Client: The target is an RNase H type-1 domain-containing protein from Pinctada imbricata: MQALTGSLAFICKALPAGRAFCRRFYDSLSSASKPFHRIRITRELKEDIEIWLTFLENYNGSTPFPDPLWVPNNALCLASDSAGSFGCGVIFKNLWAYMSWPEEWSSDIRRDLTYLELVPVALAIHIWGESLQSSKIVMQVDNLAVVHILNNKTSKSPRVMSLLRPLLQNLLQFNIQLHCMHVPGYTNVIADAISRFQWDTFRQVAPHADFYPCQIPSQFWPSLSLL

The starting nanobody, numbered sequentially along its chain, is: QVQLQESGGGLVQAGGSLKLSCTASGLTFSRTPMGWFRQIARKKREFVASIDPTGRFTNYLDSVKGRFIISRDDAKNTLYLQMNSLKPEDTAVYYCAAQRYGAPSNDEENYHYWGQGTQVTVSS

Folding the sequences together gives this model.
């Protein structure tokens, strides 16, 4: 366990997306008191190991690495926002999507603004990931914690990690390099209007957007329903 | 407990009209995306129409566009499907469906609550 985690930490310097799948190893190690202590392999830890095995089996030296001099490409910019009482929205050029929050979500989840604002980021990749294959994209959000989490590809929050892992798996599958950029909330007017279902305001601030939102493909909700 | 109850089915001649209703309870209807599906005998269930919580965004199966109109009345917690210019191939059991979250969808996997269905039979 310790030797494997050390090797993965070294690889994560070259491929930061791997940090999301190392968290459970670090958590397991922090609970061990001795080098030979047996570590219980949970279903979640097994899933992380299996993702790494798949990655290593397919690694050929051409896997995308983070560009330390990332420069935004305005043609590939998306914006997202969330509103705790309504839902979330995301926009990419003329394409947009929204969804409502589950009615049964507790107040704890609805007050977790970091988690709520990560949801539309995952949604955007779920909807448009195939069309964005092998590209560098910029996601504009007005939550600094989300910017930090997405750019560092890890979080201490188990709720956030339950969303972040599927997101990062999709980014790896589609060969997408995602950079998250903070924008002031008052400038994120289009995504804000979508997230609040303010359709008349939305038409005024984004007259270029399609009249109908994009359909949400199936299976997105199983990864969110773990909460 | 969420309950969806369809009504308004029956026998109608080709070219005729029917209006289906679906009364919902146990959910906040005004925040709930809704849809209609149908099952033709010995076939898998297919999407017919969907409507978002605000009533602003609707989708239709291509073969029913222009003939069917989905609508909602939030004061009565009721979903409607107005079916005009009915054809024998529209004969099916029609199901009301609700999403627990999300936006209107053509995919039945996105619908979490289902009614018992109402039979619509269109004679030639």

Consultant: All the structures and binding effects we discuss are computed predictions, not measurements.

Client: The first mutant combines D52S, Y101D and S105V. Binder Asp52 hydrogen-bonds to target Tyr98, Tyr101 rests against Pro102 and Trp221, and Ser105 grazes Gln215 and Ile216. Do these mutations undermine what the design already does well?

Consultant: Yes, predicted binding is far worse, so the starting design stays. The mutant has no reliable placement on the target. Losing the Tyr98 bond or replacing an aromatic ring with a charge could each be responsible.

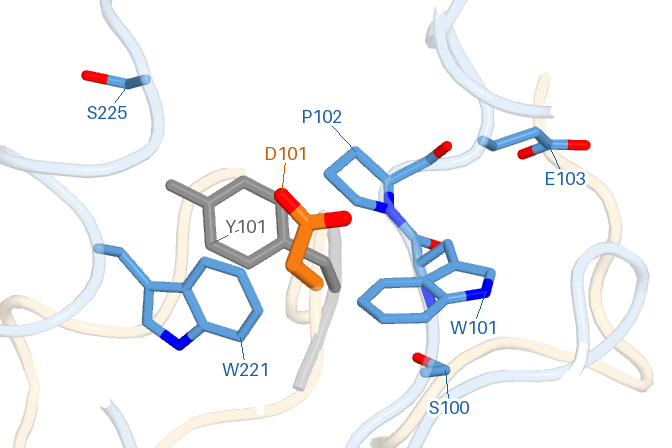
Y101D is overlaid on the earlier pose, with the old side chain gray, the new one orange, and target Ser100, Trp101, Pro102, Glu103, Trp221 and Ser225 blue. Each close-up shows one of several predicted models, with close polar atoms joined by dashes; some don't hold up in repeat predictions, and the text doesn't count them.

Client: Binder Pro53 only brushes target Tyr98, while Asn106 bonds through its backbone to target Gln215. Is the P53F, N106D mutant a stronger binder?

Consultant: Yes, it is predicted to be stronger and becomes the current lead. Phe53 lies against target Ser100 and Phe197, and Asp106 keeps the backbone bond. The ring probably fills unused space, though neither mutation is tested alone.

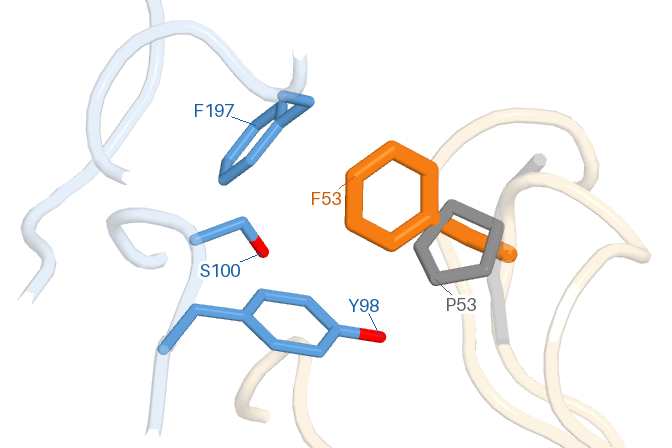
P53F is shown with target Tyr98, Ser100 and Phe197.

Client: How does D52S alone fare against the current lead, given Asp52's hydrogen bond to target Tyr98?

Consultant: It fares far worse in the predictions and is dropped. Again no dependable bound arrangement emerges. Serine is shorter and uncharged, so it probably cannot replace the carboxylate as a partner for the tyrosine hydroxyl.

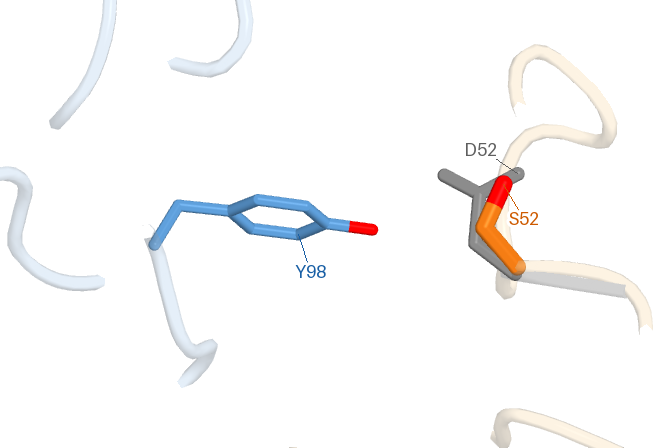
D52S is overlaid on the earlier pose beside target Tyr98.

Client: Binder Pro104, in CDR3, sits against target Tyr98. How would you describe the impact of P104F?

Consultant: Positive, the predictions suggest, so it joins the current lead. Phe104 contacts target Pro213 and Gln215, and its larger ring plausibly covers a loop surface that proline cannot reach.

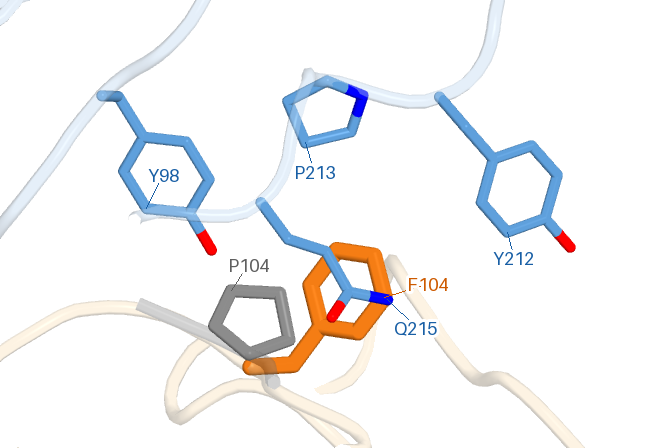
P104F is shown with target Tyr98, Tyr212, Pro213 and Gln215.

Client: Binder Phe57 nestles among target Trp96, Tyr98, Trp199, Phe211, Tyr212 and Pro213. Arg100 forms a salt bridge with target Glu104, and Asp107 skims target Ser218. Are F57Y, R100T and D107E likely to make the binder stickier?

Consultant: No, it is predicted to be less sticky, and none is kept. Glu107 gains hydrogen bonds to target Ser218, but binder Glu109 loses its own. Thr100 gives up the salt bridge, and Tyr57 loses target Tyr98. Together these losses may outweigh the gain.

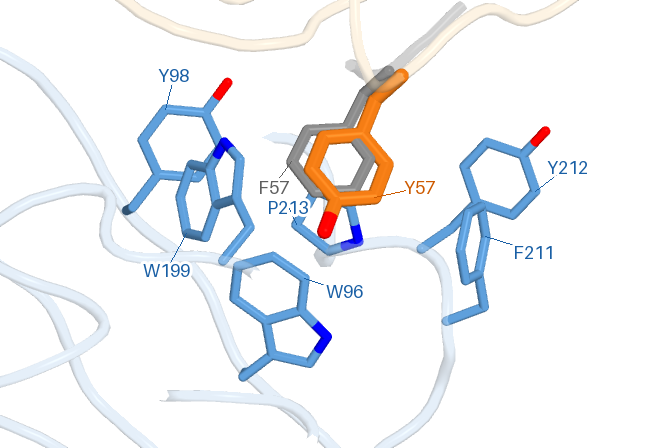
F57Y is shown with target Trp96, Tyr98, Trp199, Phe211, Tyr212 and Pro213.

Client: Binder Thr32, in CDR1, has no lasting target contact. Does T32Y undermine the current lead?

Consultant: No, it keeps pace in the predictions, but is not adopted. Tyr32 leans on target Glu103 and hydrogen-bonds to it. That bond may merely replace one with water.

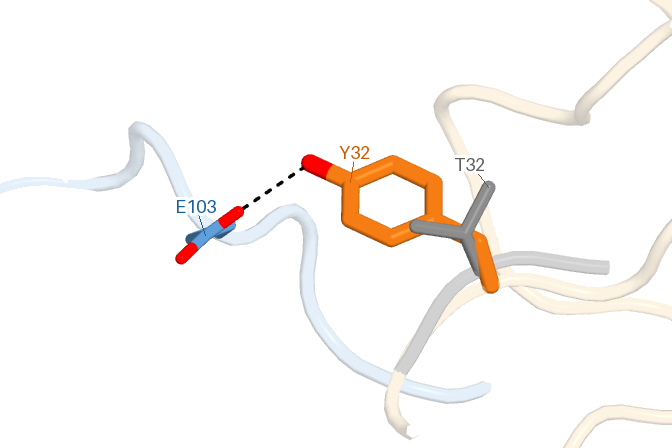
T32Y is shown with target Glu103.

Client: Binder Thr28 hydrogen-bonds to target Glu103, Phe57 occupies that aromatic patch, and Glu109 bonds to target Ser218. Is the T28N, F57M, E109N mutant a stronger binder?

Consultant: No, it is modelled as weaker and set aside. Asn28 still bonds to Glu103, but Asn109 hardly reaches Ser218, and Met57 retains only target Trp96 and Pro213. A flexible methionine probably covers the patch less well than a ring, though the blame may be shared.

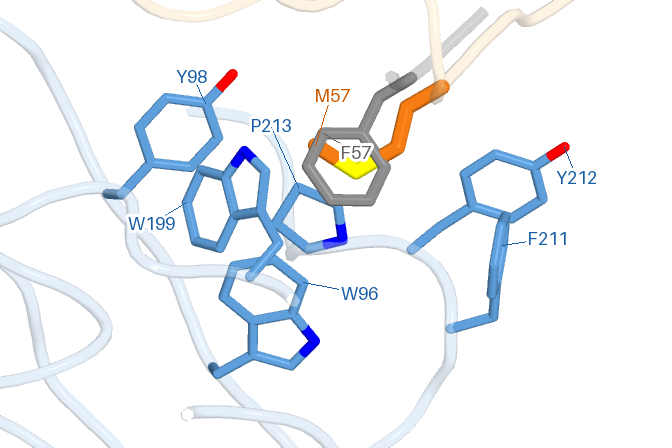
F57M is shown with target Trp96, Tyr98, Trp199, Phe211, Tyr212 and Pro213.

Client: Binder Gln99 makes no consistent contact with the target. How does Q99M fare?

Consultant: About equally, by prediction, so the current lead stands. Met99 also stays off the target, and a new bond from binder Arg31 to the backbone of target Phe86 brings no evident benefit.

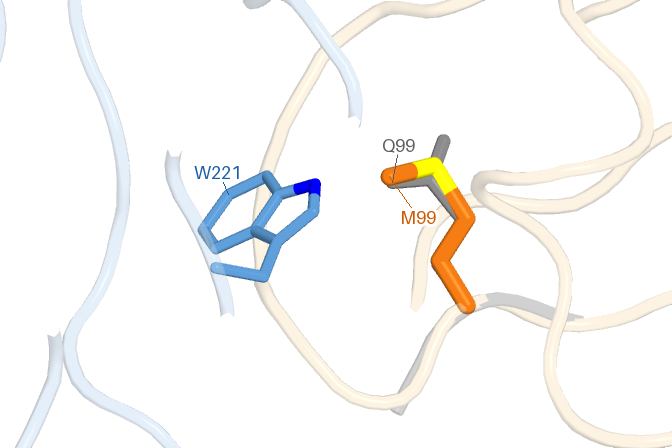
Q99M is shown with target Trp221.

Client: The backbone of binder Thr58 hydrogen-bonds to target Tyr212. What is the impact of T58V?

Consultant: The expected impact is negligible, and threonine stays. Valine keeps the bond, presumably because it is similar in shape and the contact needs only the backbone.

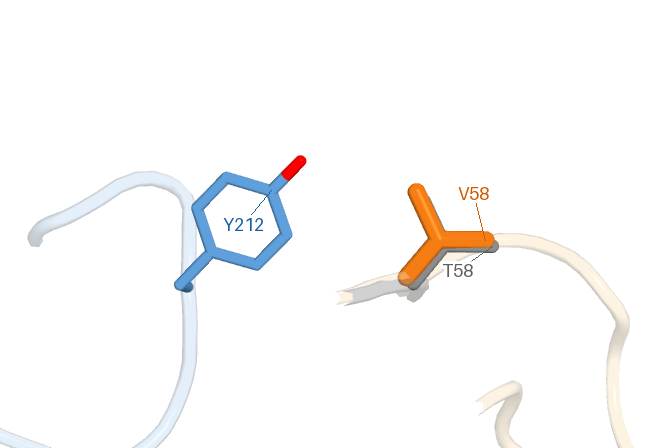
T58V is shown with target Tyr212.

Client: Binder Leu27 grazes target Glu103. Asn110 touches target Ser218 and hydrogen-bonds to Trp221 and the Ile216 backbone. Are L27A and N110L likely to make the binder stickier?

Consultant: No, less sticky is the prediction, so both are dropped. Ala27 loses touch with the target, while Leu110 rests on Ser218 and Trp221 without either hydrogen bond. Losing the amide may be the cost, although shrinking binder Leu27 could also unsettle CDR1.

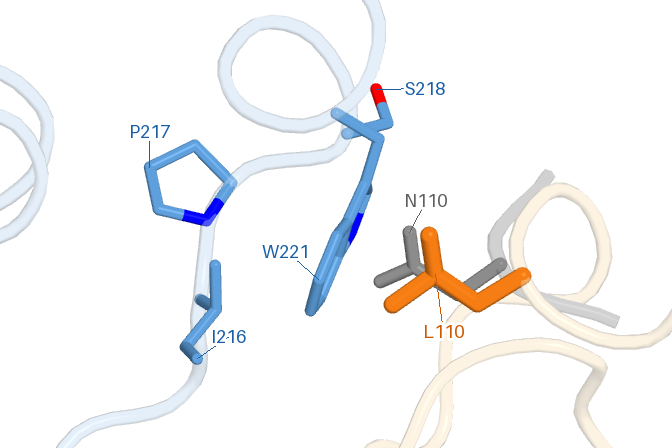
N110L is shown with target Ile216, Pro217, Ser218 and Trp221.

Client: Binder Thr32, Pro33 and Gln99 all lack stable target contacts. Does combining T32Y, P33S and Q99M undermine the current lead?

Consultant: No, it is predicted to build on it, and all three are carried forward. Of these, only Tyr32 engages the target, at Glu103. Elsewhere, binder Arg31 gains contact with target Glu103, Tyr101 with target Met99, and Phe104 with the Ile216 backbone, while binder Asn110 loses some contacts. T32Y and Q99M are each neutral alone, so Ser33 or the combination may let the loops settle differently.

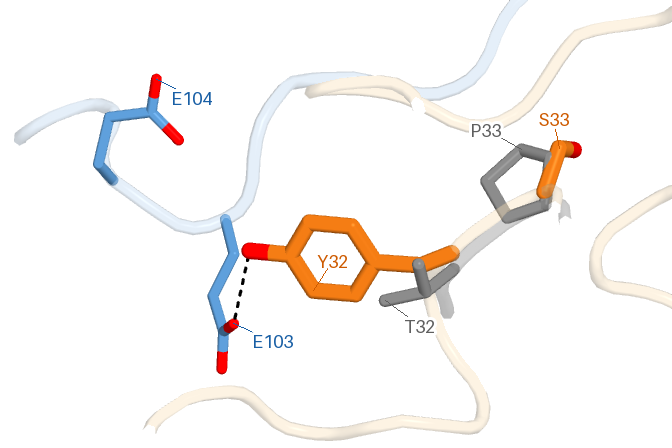
T32Y and P33S are shown with target Glu103 and Glu104.

Client: Binder Arg56 lies against target Trp199 and Phe211 and forms a salt bridge with Asp200. Is the R56I mutant a stronger binder?

Consultant: No, it is predicted to bind about as well, and arginine stays. Ile56 keeps only Trp199, while binder Asn110 rearranges its bonds to the target backbone. The salt bridge seems dispensable, perhaps because water competes for both charges.

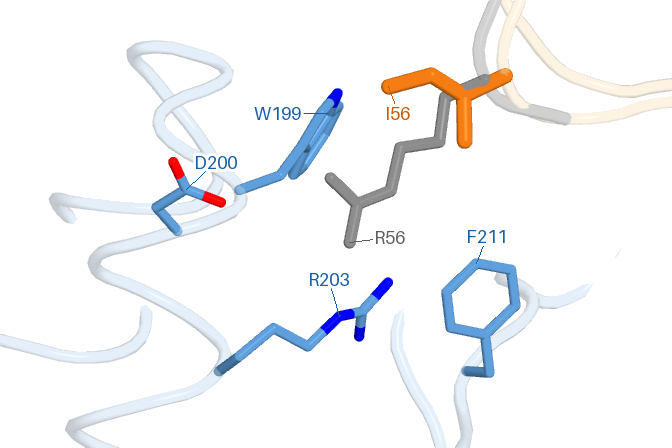
R56I is shown with target Trp199, Asp200, Arg203 and Phe211.

Client: Binder Asp52 now both touches and hydrogen-bonds to target Tyr98. How does D52E fare?

Consultant: Computed binding is about equal, so aspartate remains. Glu52 preserves both interactions. Set beside D52S, this suggests that the carboxylate matters more than the exact length of the acidic side chain.

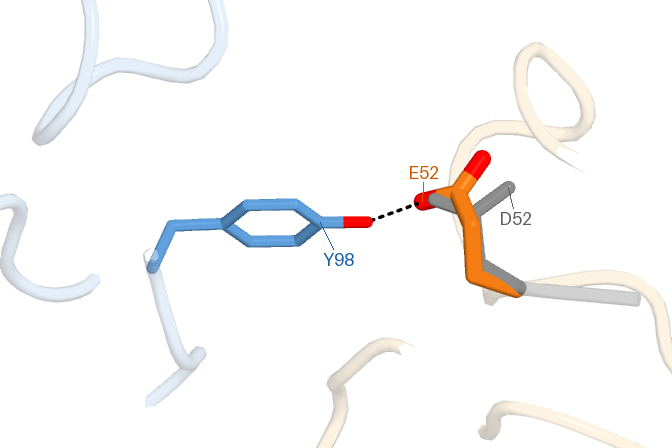
D52E is shown with target Tyr98.

Client: Binder Thr28, Ser105 and Asp106 hydrogen-bond to target Glu103, Ile216 and Gln215, respectively. How would you describe the impact of T28I, S105L and D106P together?

Consultant: Strongly negative, as modelled, and the current lead is unchanged. Leu105 presses against target Gln215, Ile216 and Trp221, but all those hydrogen bonds disappear. Isoleucine and leucine lack hydroxyls, and proline has no backbone NH and restricts the loop. The added packing apparently cannot compensate, though no single mutation can be blamed.

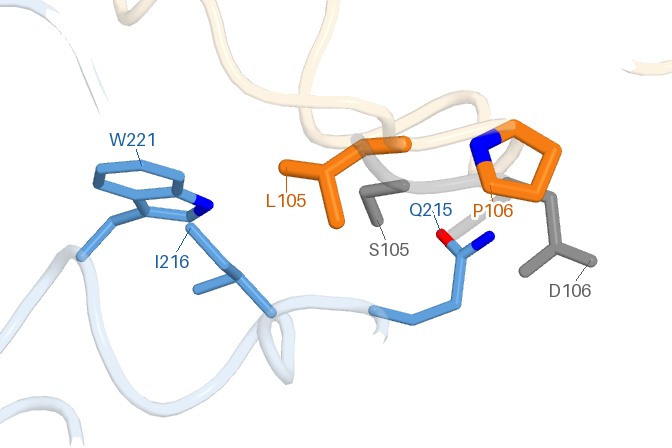
S105L and D106P are shown with target Gln215, Ile216 and Trp221.

Client: Binder Tyr32 bonds to target Glu103, Tyr101 covers target Met99, Pro102 and Trp221, and Gly102 pairs backbones with target Ser100. Are Y32K, Y101V and G102Y likely to make the binder stickier?

Consultant: No, it is expected to be far less sticky, and they are discarded. Lys32 forms a salt bridge with Glu103 and Tyr102 keeps the backbone pairing, but Val101 loses target Met99. Binder Phe104 and Ser105 also lose their bonds to target Ile216. A smaller residue at 101 and a bulky one at 102 may shift CDR3.

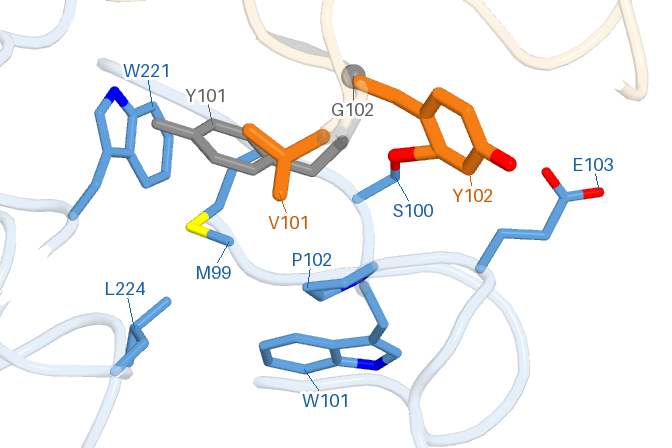
Y101V and G102Y are shown with target Met99, Ser100, Trp101, Pro102, Glu103, Trp221 and Leu224.

Client: With binder Tyr32 on target Glu103, Phe57 in the aromatic patch and Gly102 on target Ser100, do Y32F, F57Y and G102R undermine the current lead?

Consultant: Yes, severely in the predictions, so none is kept. Phe32, lacking the hydroxyl, leaves Glu103, and binder Thr28 loses its bonds there, although Arg31 gains a salt bridge. Tyr57 loses target Tyr98 and Trp199, perhaps because its hydroxyl displaces the ring. Arg102 keeps the Ser100 bonds, so its own contacts do not explain the decline.

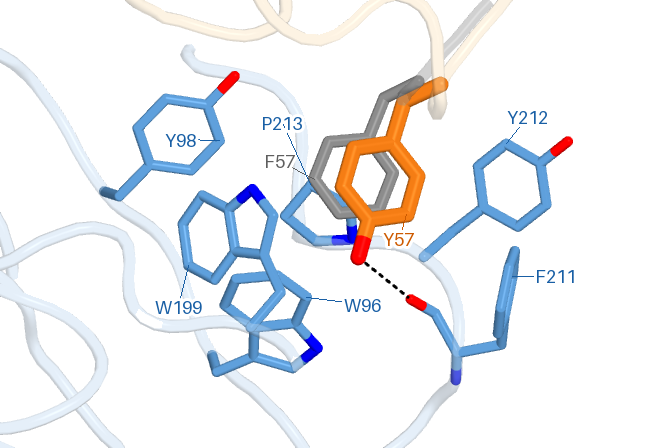
F57Y is shown with target Trp96, Tyr98, Trp199, Phe211, Tyr212 and Pro213.

Client: Binder Asn59 only skims target Gln215. Is the N59H mutant a stronger binder?

Consultant: No, predicted binding is about the same, and asparagine stays. His59 makes equally faint contact, which suggests a peripheral position.

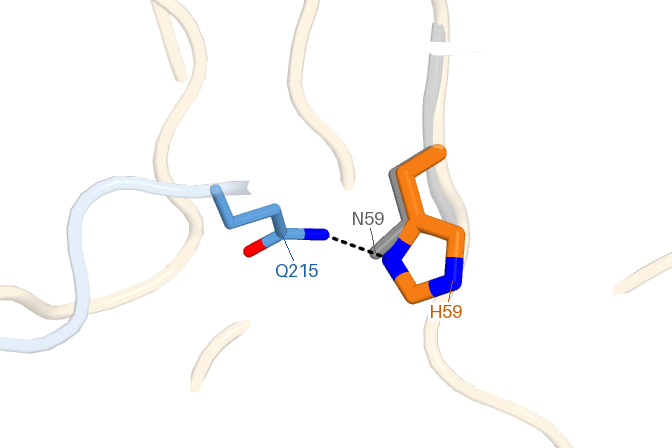
N59H is shown with target Gln215.

Client: Which design comes out best overall?

Consultant: The one carrying T32Y, P33S, P53F, Q99M, P104F and N106D. It is predicted to bind far better than the starting nanobody, with a confidently modelled interface.

Its sequence is: QVQLQESGGGLVQAGGSLKLSCTASGLTFSRYSMGWFRQIARKKREFVASIDFTGRFTNYLDSVKGRFIISRDDAKNTLYLQMNSLKPEDTAVYYCAAMRYGAFSDDEENYHYWGQGTQVTVSS

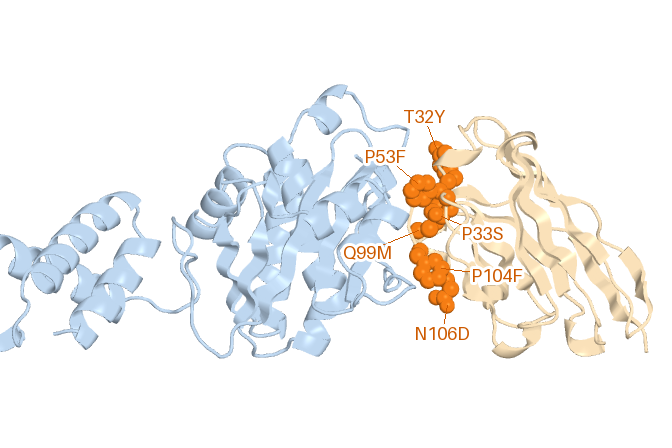
The whole final complex shows the target in pale blue and the binder in pale orange, with side chains that differ from the start as orange spheres.

Client: What does this target want from a binder?

Consultant: In CDR2, the predictions favor aspartate or glutamate at binder position 52 to bond with target Tyr98. Around it they favor phenylalanines: at 57 for the patch around target Trp96 and Trp199, and probably at 53 for target Phe197.

In CDR3, they favor phenylalanine at 104 against target Pro213 and Gln215. Combined mutants also point, less firmly, to tyrosine at 101, glycine at 102, arginine at 100 facing target Glu104, and polar residues at 105, 106, 109 and 110 along the target loop from Gln215 to Ser218. In CDR1, the preferred design offers target Glu103 hydroxyls from positions 28 and 32. Binder positions 56, 58, 59 and 99 tolerate the substitutions tried.

The clearest predicted liability is serine at 52. The predictions also discourage combinations that put bulk at 102, replace Phe57, or trade the hydrogen bonds of CDR3 for hydrophobic contact. They favor adding rings where contact is sparse while preserving the hydrogen bonds already in place.